User: The target is a twin-arginine translocation signal domain-containing protein, with this sequence: MKRREFLKKASTVATIGGVVATAGCIGGGGGLEIQSHRASSGMFGGLEIVGTAKNTSSRTLSYAQVEAVFYDSRGTQLESGFDNINNLGAGRTWEFSIPYLGFDESRVHSYEVFAR
The starting nanobody is: QVQLVESGGGLVQAGGSLRLSCAASGFTISTFHAYWYRQAPGKEREWVAAISKNGIYTRYADSVKGRFTISRDNAKNTVYLQMNSLKPEDTAVYYCNVLRRRPSDPDISYWGQGTQVTVSA

Backbone model:
Amino acid sequence: MKRREFLKKASTVATIGGVVATAGCIGGGGGLEIQSHRASSGMFGGLEIVGTAKNTSSRTLSYAQVEAVFYDSRGTQLESGFDNINNLGAGRTWEFSIPYLGFDESRVHSYEVFAR
Amino acid sequence: QVQLVESGGGLVQAGGSLRLSCAASGFTISTFHAYWYRQAPGKEREWVAAISKNGIYTRYADSVKGRFTISRDNAKNTVYLQMNSLKPEDTAVYYCNVLRRRPSDPDISYWGQGTQVTVSA
């Protein structure tokens, strides 16, 4: 029970601008698997987590979600965000994009992503 | 051809309201996050409001919280800024901006030409 949630929470941790070693655990039993993620920042916008998630099941997911939780350098949790999609077909890949909309973007040190 | 066109600006008395529209043509806005910025004469452009591509997340600059509301109608390919309780300090050119960041490809961003909002005392 809590072990699966812990493994999901620990499976994708990244520092801003860095490469993240993904744990060997796959996202929860819903069939949504996060396959890539990175922090992005550019002249046109602020901090954003962009990536791909795949429906690895044989069924359409009526609702799929990726949540990003952000932390400062001390591990303090900051604002969180998510992106979602309806009716993601079996075997299909979805591009997600999660902006950080907090005013304290300069404090953001790392993030985790979770398939829901 | 790709365009973002703002409309709805004008002259209004303090305490009044305006609704800005940002209409996209030549591309589908639903895959883009959307933003409003403004620039007063002699000042740097400042961010005003943001809305995520799915419409769920909205954020506002402190100076406009409670007075301005950003929204989107993806079926109409349009983003809106409802501005209530306007103050002379809100006088500026308002710009619409959209952004799509892609995992493996360059970001895509478009800007409108802006619409003037003037708030008289």
Where does it sit?

Model: It lies across the target's strands and neighboring loops, with residues numbered sequentially along each chain. CDR1 meets target E48, S97 and P99, CDR2 covers G81 to N84 and L101, and CDR3 reaches from F44 to R38 and E95. Every structure and every change in binding here is a computed prediction, unconfirmed by measurement.

User: Is N to W at position 97 tolerated without loss of affinity?

Model: Yes, and predicted affinity even improves. In CDR3, N97 only grazes target F44, whereas tryptophan packs against it. The broad indole probably covers that aromatic ring as a small amide cannot. This mutant becomes the baseline.

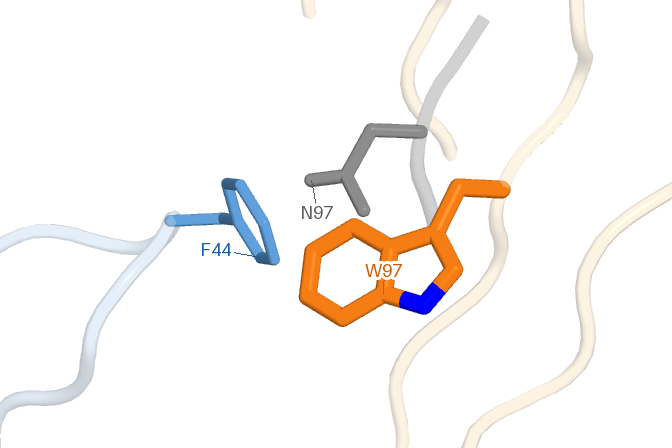
N to W at position 97 beside target F44, with the old side chain gray, the new one orange and the target blue. Only one of the repeated predictions is pictured each time, with dashes for its possible hydrogen bonds; only those that persist from model to model count as bonds in the text.

User: Rate R to N at position 102 as positive, negative or null for affinity.

Model: Negative, most likely, by prediction. CDR3's R102 hydrogen-bonds to target R38 through its backbone, and the mutant has no reliable placement on the target. Asparagine could make the same backbone bond, so the contacts don't explain the loss.

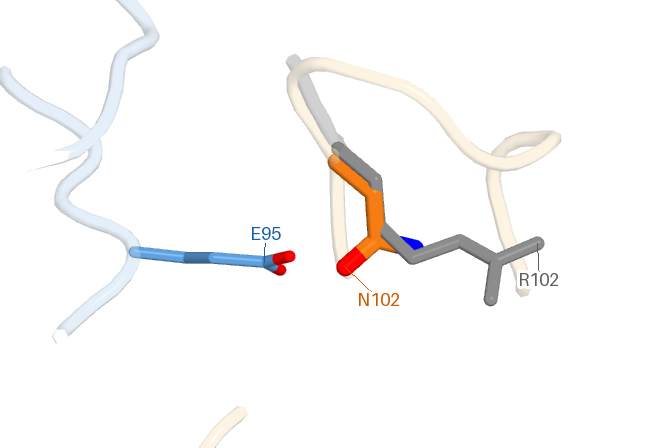
R to N at position 102, with target E95.

User: Does R to F at position 101 give a stronger binder than the baseline?

Model: No, it is predicted to be weaker. Binder R101 lies against target S40, S41 and G45, forms a salt bridge with E48 and hydrogen-bonds to the G46 backbone. The mutant's pose is uncertain, but phenylalanine has neither the charge nor the donors for those polar links.

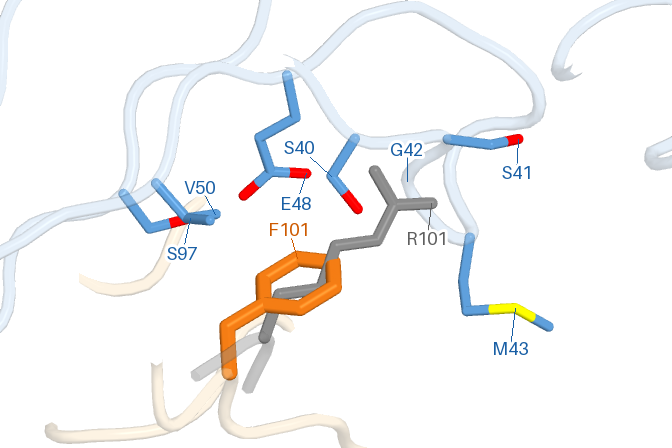
R to F at position 101, near target S40, S41, E48 and V50.

User: Is P to N at position 103 tolerated?

Model: No, the prediction is that affinity is lost. CDR3's P103 rests on target G51, T52 and E95, and its backbone bonds to R38. With asparagine, no dependable complex emerges. Proline's compact ring may fit this spot better.

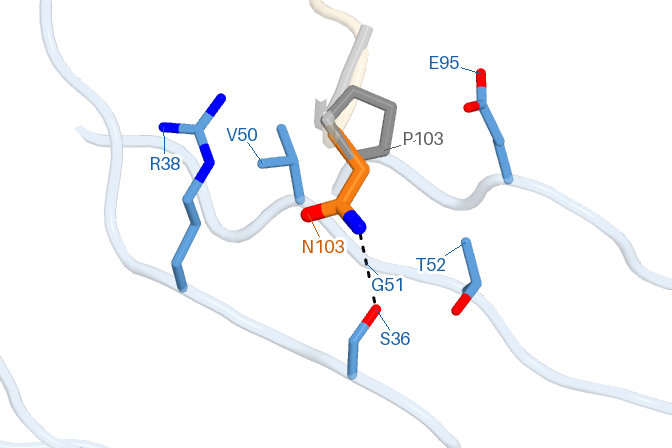
P to N at position 103, near target R38, G51, T52 and E95.

User: How do you rate P to L at position 103?

Model: Probably negative for modelled affinity. Leucine is nonpolar like proline, yet the mutant cannot be placed with confidence. Hydrophobicity alone seems insufficient to replace the packing on target G51 and T52.

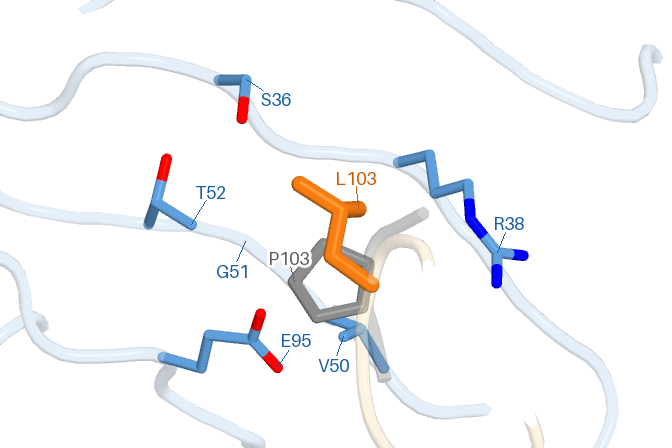
P to L at position 103, near target R38, G51, T52 and E95.

User: Is the mutant with H to Y at position 33 a stronger binder?

Model: No, it is computed to be far weaker. CDR1's H33 hydrogen-bonds to target E48 and S97 and packs against P99. The mutant finds no convincing pose. Histidine's small ring offers two nitrogens, and the longer tyrosine probably cannot reproduce that geometry.

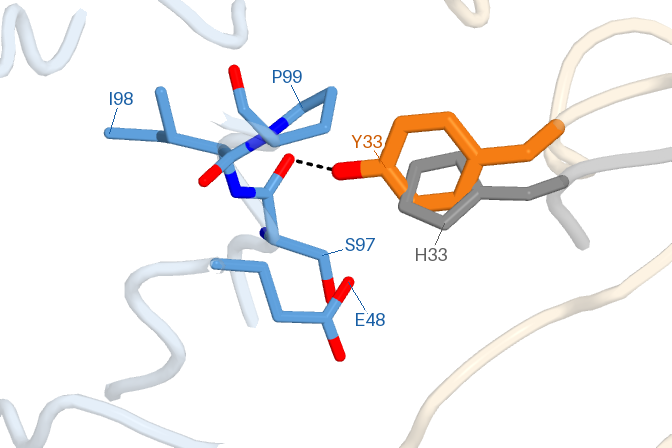
H to Y at position 33, near target E48, S97 and P99.

User: Does affinity survive R to L at position 102?

Model: No, predicted affinity drops. The arginine's backbone bond to target R38 gives way to an unresolved pose. A polar and a nonpolar replacement now both cost something, suggesting a role for arginine beyond that bond.

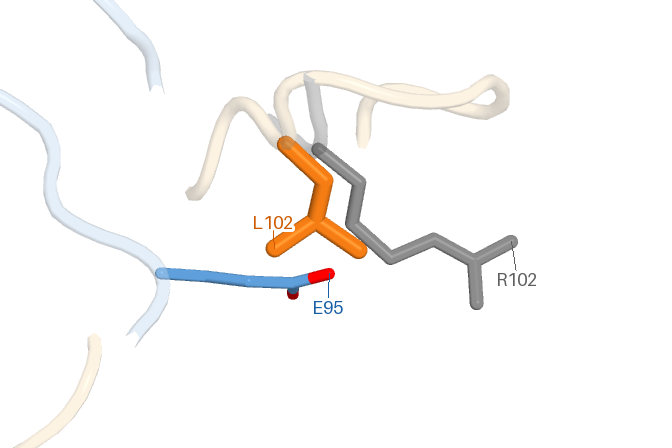
R to L at position 102, with target E95.

User: Positive, negative or null for R to V at position 59?

Model: Null, most likely, in the prediction. CDR2's R59 only skims target L101 to F103. With valine the nanobody shifts, and V59 packs on target F44. Binder H33 and Y35 gain target M43, and binder Y57 trades G81 for P99, while H33 loses P99 and W97 loses F44. Gains and losses seem to cancel, and the baseline keeps R59.

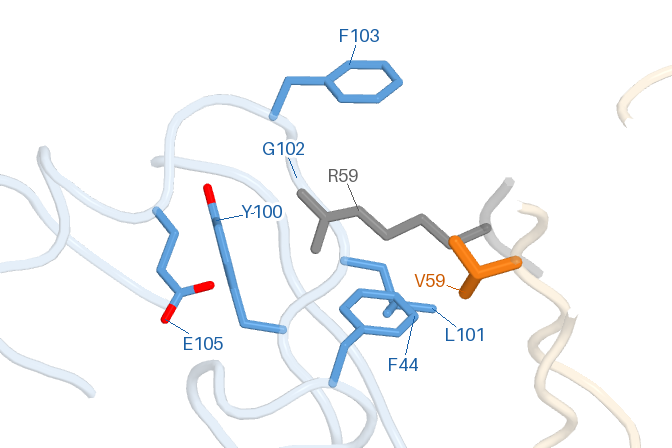
R to V at position 59, with target F44 and L101 to F103.

User: Does R to Y at position 101 bind more strongly than the baseline?

Model: No, far more weakly, by prediction, and without a trustworthy pose. Tyrosine's hydroxyl can hydrogen-bond, but it cannot replace arginine's salt bridge to target E48. Both aromatic results suggest that this site wants a flexible, positive side chain.

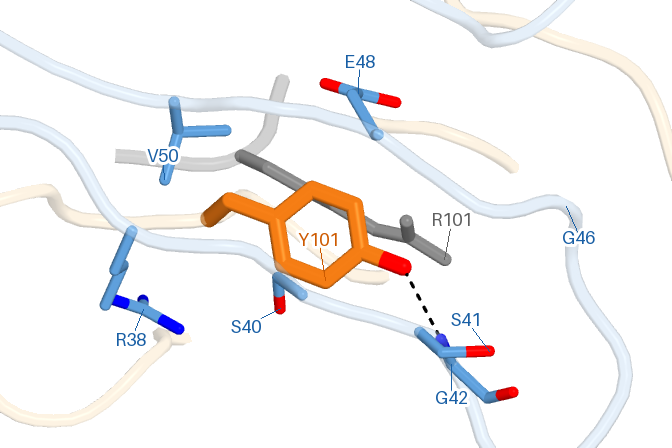
R to Y at position 101, near target S40, S41, G46 and E48.

User: Is N to L at position 54 tolerated?

Model: No, much predicted affinity is lost, and the pose is left in doubt. CDR2's N54 hydrogen-bonds to target D83 and N84 in the starting model, though in the baseline it only brushes them and F82. Leucine may suit this polar edge poorly, but such light contact hardly explains so large a drop.

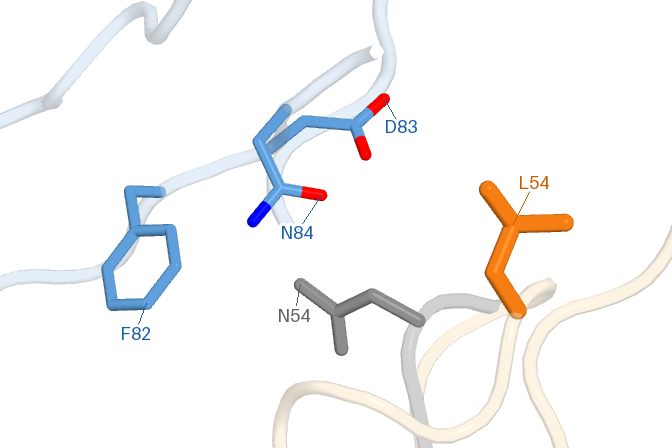
N to L at position 54, beside target F82, D83 and N84.

User: Rate Y to K at position 35.

Model: Negative, most likely, for computed affinity. Binder Y35, in CDR1, lightly touches target F44 and G45, and the lysine mutant has no well-defined placement. A flexible, charged chain is plausibly a poor substitute for a ring beside this uncharged patch.

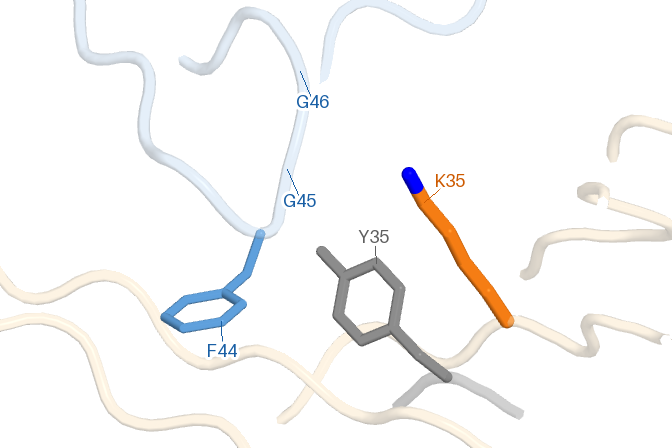
Y to K at position 35, near target F44, G45 and G46.

User: Is P to D at position 103 stronger than the baseline?

Model: No, it is predicted to be about equivalent. Aspartate keeps the backbone bond to target R38 and the G51 contact, and trades packing on T52 and E95 for hydrogen bonds to S36 and T52. Elsewhere, binder H33 gains packing on target S97, and binder N54 bonds to N84. The new bonds may offset the lost packing, though why asparagine cannot do likewise is unclear. P103 stays.

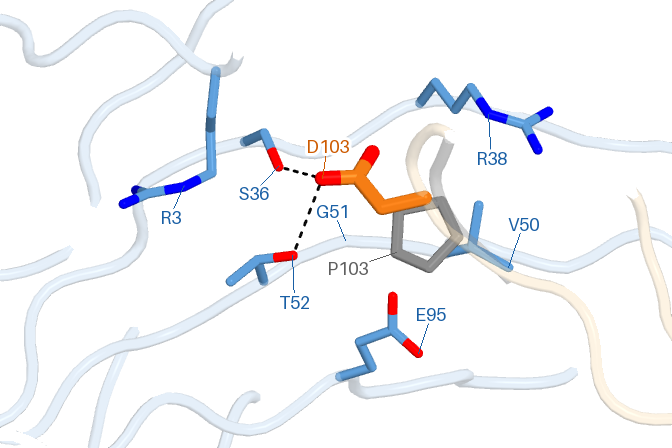
P to D at position 103, near target S36, R38, G51 and T52.

User: Is N to S at position 54 tolerated without loss?

Model: No, modelled affinity falls, and no firm pose is found. Serine is polar but shorter than asparagine, so it may not reach target D83 and N84. Taken with leucine, this suggests that both length and polarity matter.

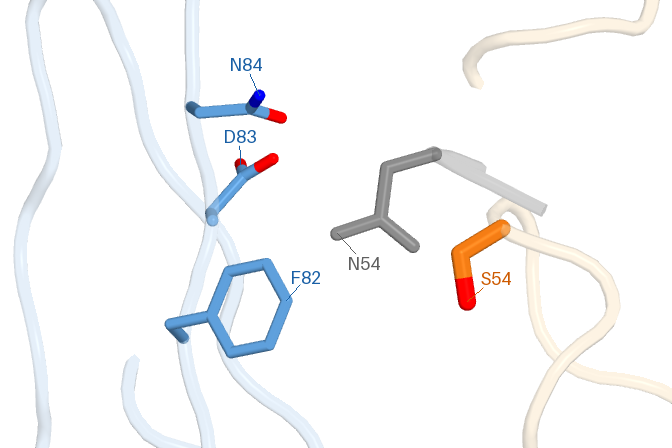
N to S at position 54, beside target F82, D83 and N84.

User: What is your rating for I to V at position 56?

Model: Positive, most likely, for predicted affinity. Both side chains pack from CDR2 onto target F82. Valine, one carbon smaller, may fit more comfortably, but the contacts show no difference. V56 joins W97 in the baseline.

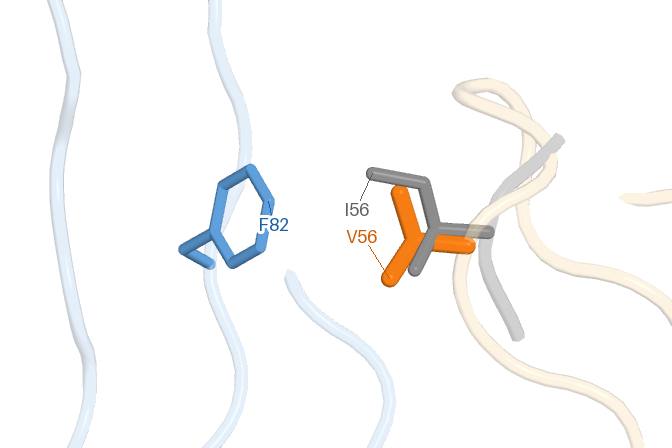
I to V at position 56, against target F82.

User: Does R to V at position 102 make a stronger binder?

Model: No, a far weaker one is predicted. Valine packs on target E95, but the backbone bond to R38 goes. Binder R101 gains a bond to the target's S41 backbone while losing those to G45 and G46, and binder Y37 loses its bond to the F44 backbone. Arginine at 102 may help hold CDR3 in register, which would fit all three replacements.

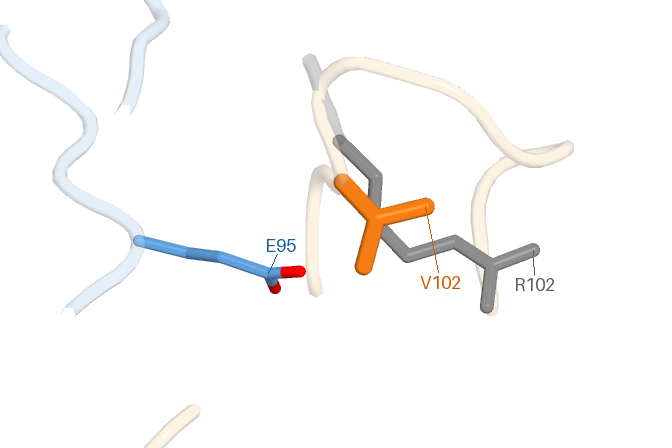
R to V at position 102, with target E95.

User: Is Y to L at position 35 tolerated?

Model: No, affinity is expected to decline. Tyrosine now packs on target G45, whereas leucine meets M43 and F44. Binder H33 and A50 pick up F44, but W97 trades it for M43, and Y37 loses both its packing and its hydrogen bond there. Tyrosine may help seat this target loop in a way that neither leucine nor lysine does.

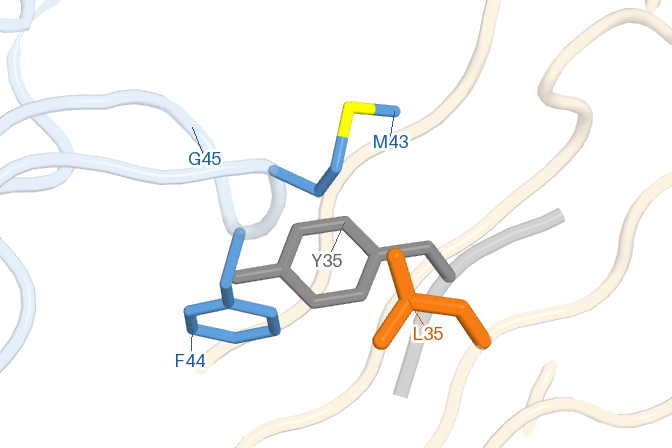
Y to L at position 35, near target M43, F44 and G45.

User: Rate Y to Q at position 57.

Model: Positive, most likely, in the calculation. CDR2's Y57 packs on target G81, F82 and L101 and bonds to the F82 backbone. Glutamine keeps only the F82 packing and bond. Binder R59 gains a salt bridge to target E79, W47 meets F103, and H33 packs on E48, while binder R100 loses its bridge to E95 and Y37 its packing on F44. The slimmer side chain may let its neighbors settle closer. Q57 enters the baseline.

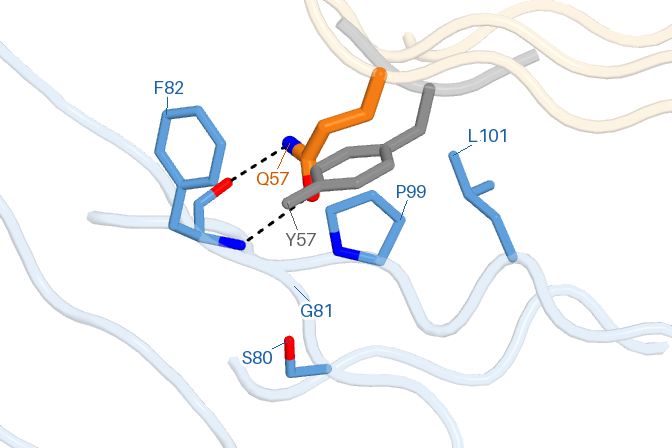
Y to Q at position 57, near target G81, F82 and L101.

User: Is W to N at position 97, restoring the starting residue, stronger than the baseline?

Model: No, it is predicted to be far weaker. Tryptophan packs on target F44 and G46, while asparagine hardly reaches F44. Binder S109 gains F44, but W111 loses it, Y37 loses its bond to that residue's backbone, and L99 loses G46. The indole appears to organize this whole cluster, and it stays.

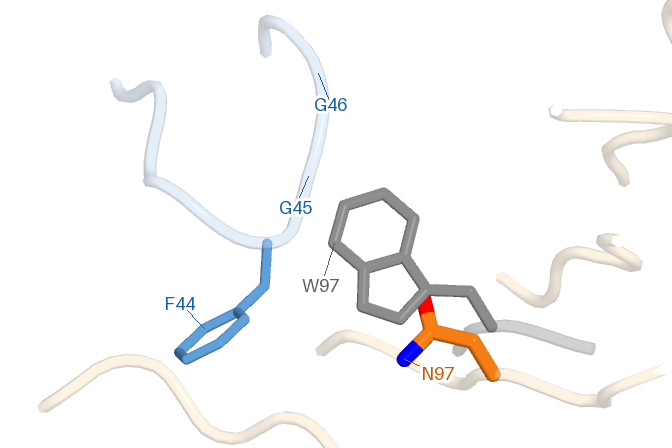
W to N at position 97, near target F44, G45 and G46.

User: Is A to G at position 50 tolerated?

Model: Yes, and computed affinity improves. Either residue at this CDR2 position makes only marginal contact with target L101. With glycine, however, binder Y35 and W47 pack on L101, and Q57 reaches G81. Removing the methyl group probably makes room for this closer approach. G50 is carried forward.

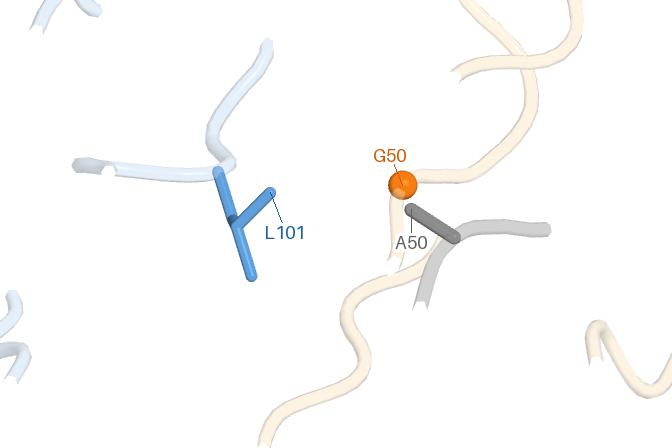
A to G at position 50, with target L101.

User: Which design is best overall?

Model: The one combining G50, V56, Q57 and W97. It is predicted to bind far better than the start, with a confidently modelled interface: QVQLVESGGGLVQAGGSLRLSCAASGFTISTFHAYWYRQAPGKEREWVAGISKNGVQTRYADSVKGRFTISRDNAKNTVYLQMNSLKPEDTAVYYCWVLRRRPSDPDISYWGQGTQVTVSA

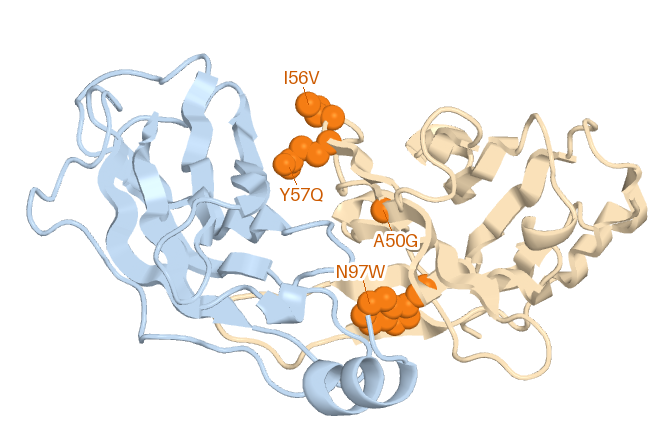
The final complex, with the target pale blue, the binder pale orange and the changed side chains as orange spheres.

User: What does this target want from a binder?

Model: The predictions favor a large aromatic at binder position 97 against the target's F44 to G46 loop, supported by Y37 and W111. They favor R101 and H33 as polar partners for target E48, and R102 followed by proline or aspartate along target R38.

In CDR2, they favor N54 beside target N84, compact V56 on F82, and Q57 bonding to the F82 backbone. Glycine at 50 seems to let Y35 and W47 close on target L101. K53 and R59 pair with target D83 and E79, though their importance is less established.

The swaps to avoid, by these predictions, are aromatics at 101, tyrosine at 33, lysine or leucine at 35, leucine or serine at 54, asparagine at 97, asparagine or leucine at 103, and any of the tried replacements for R102.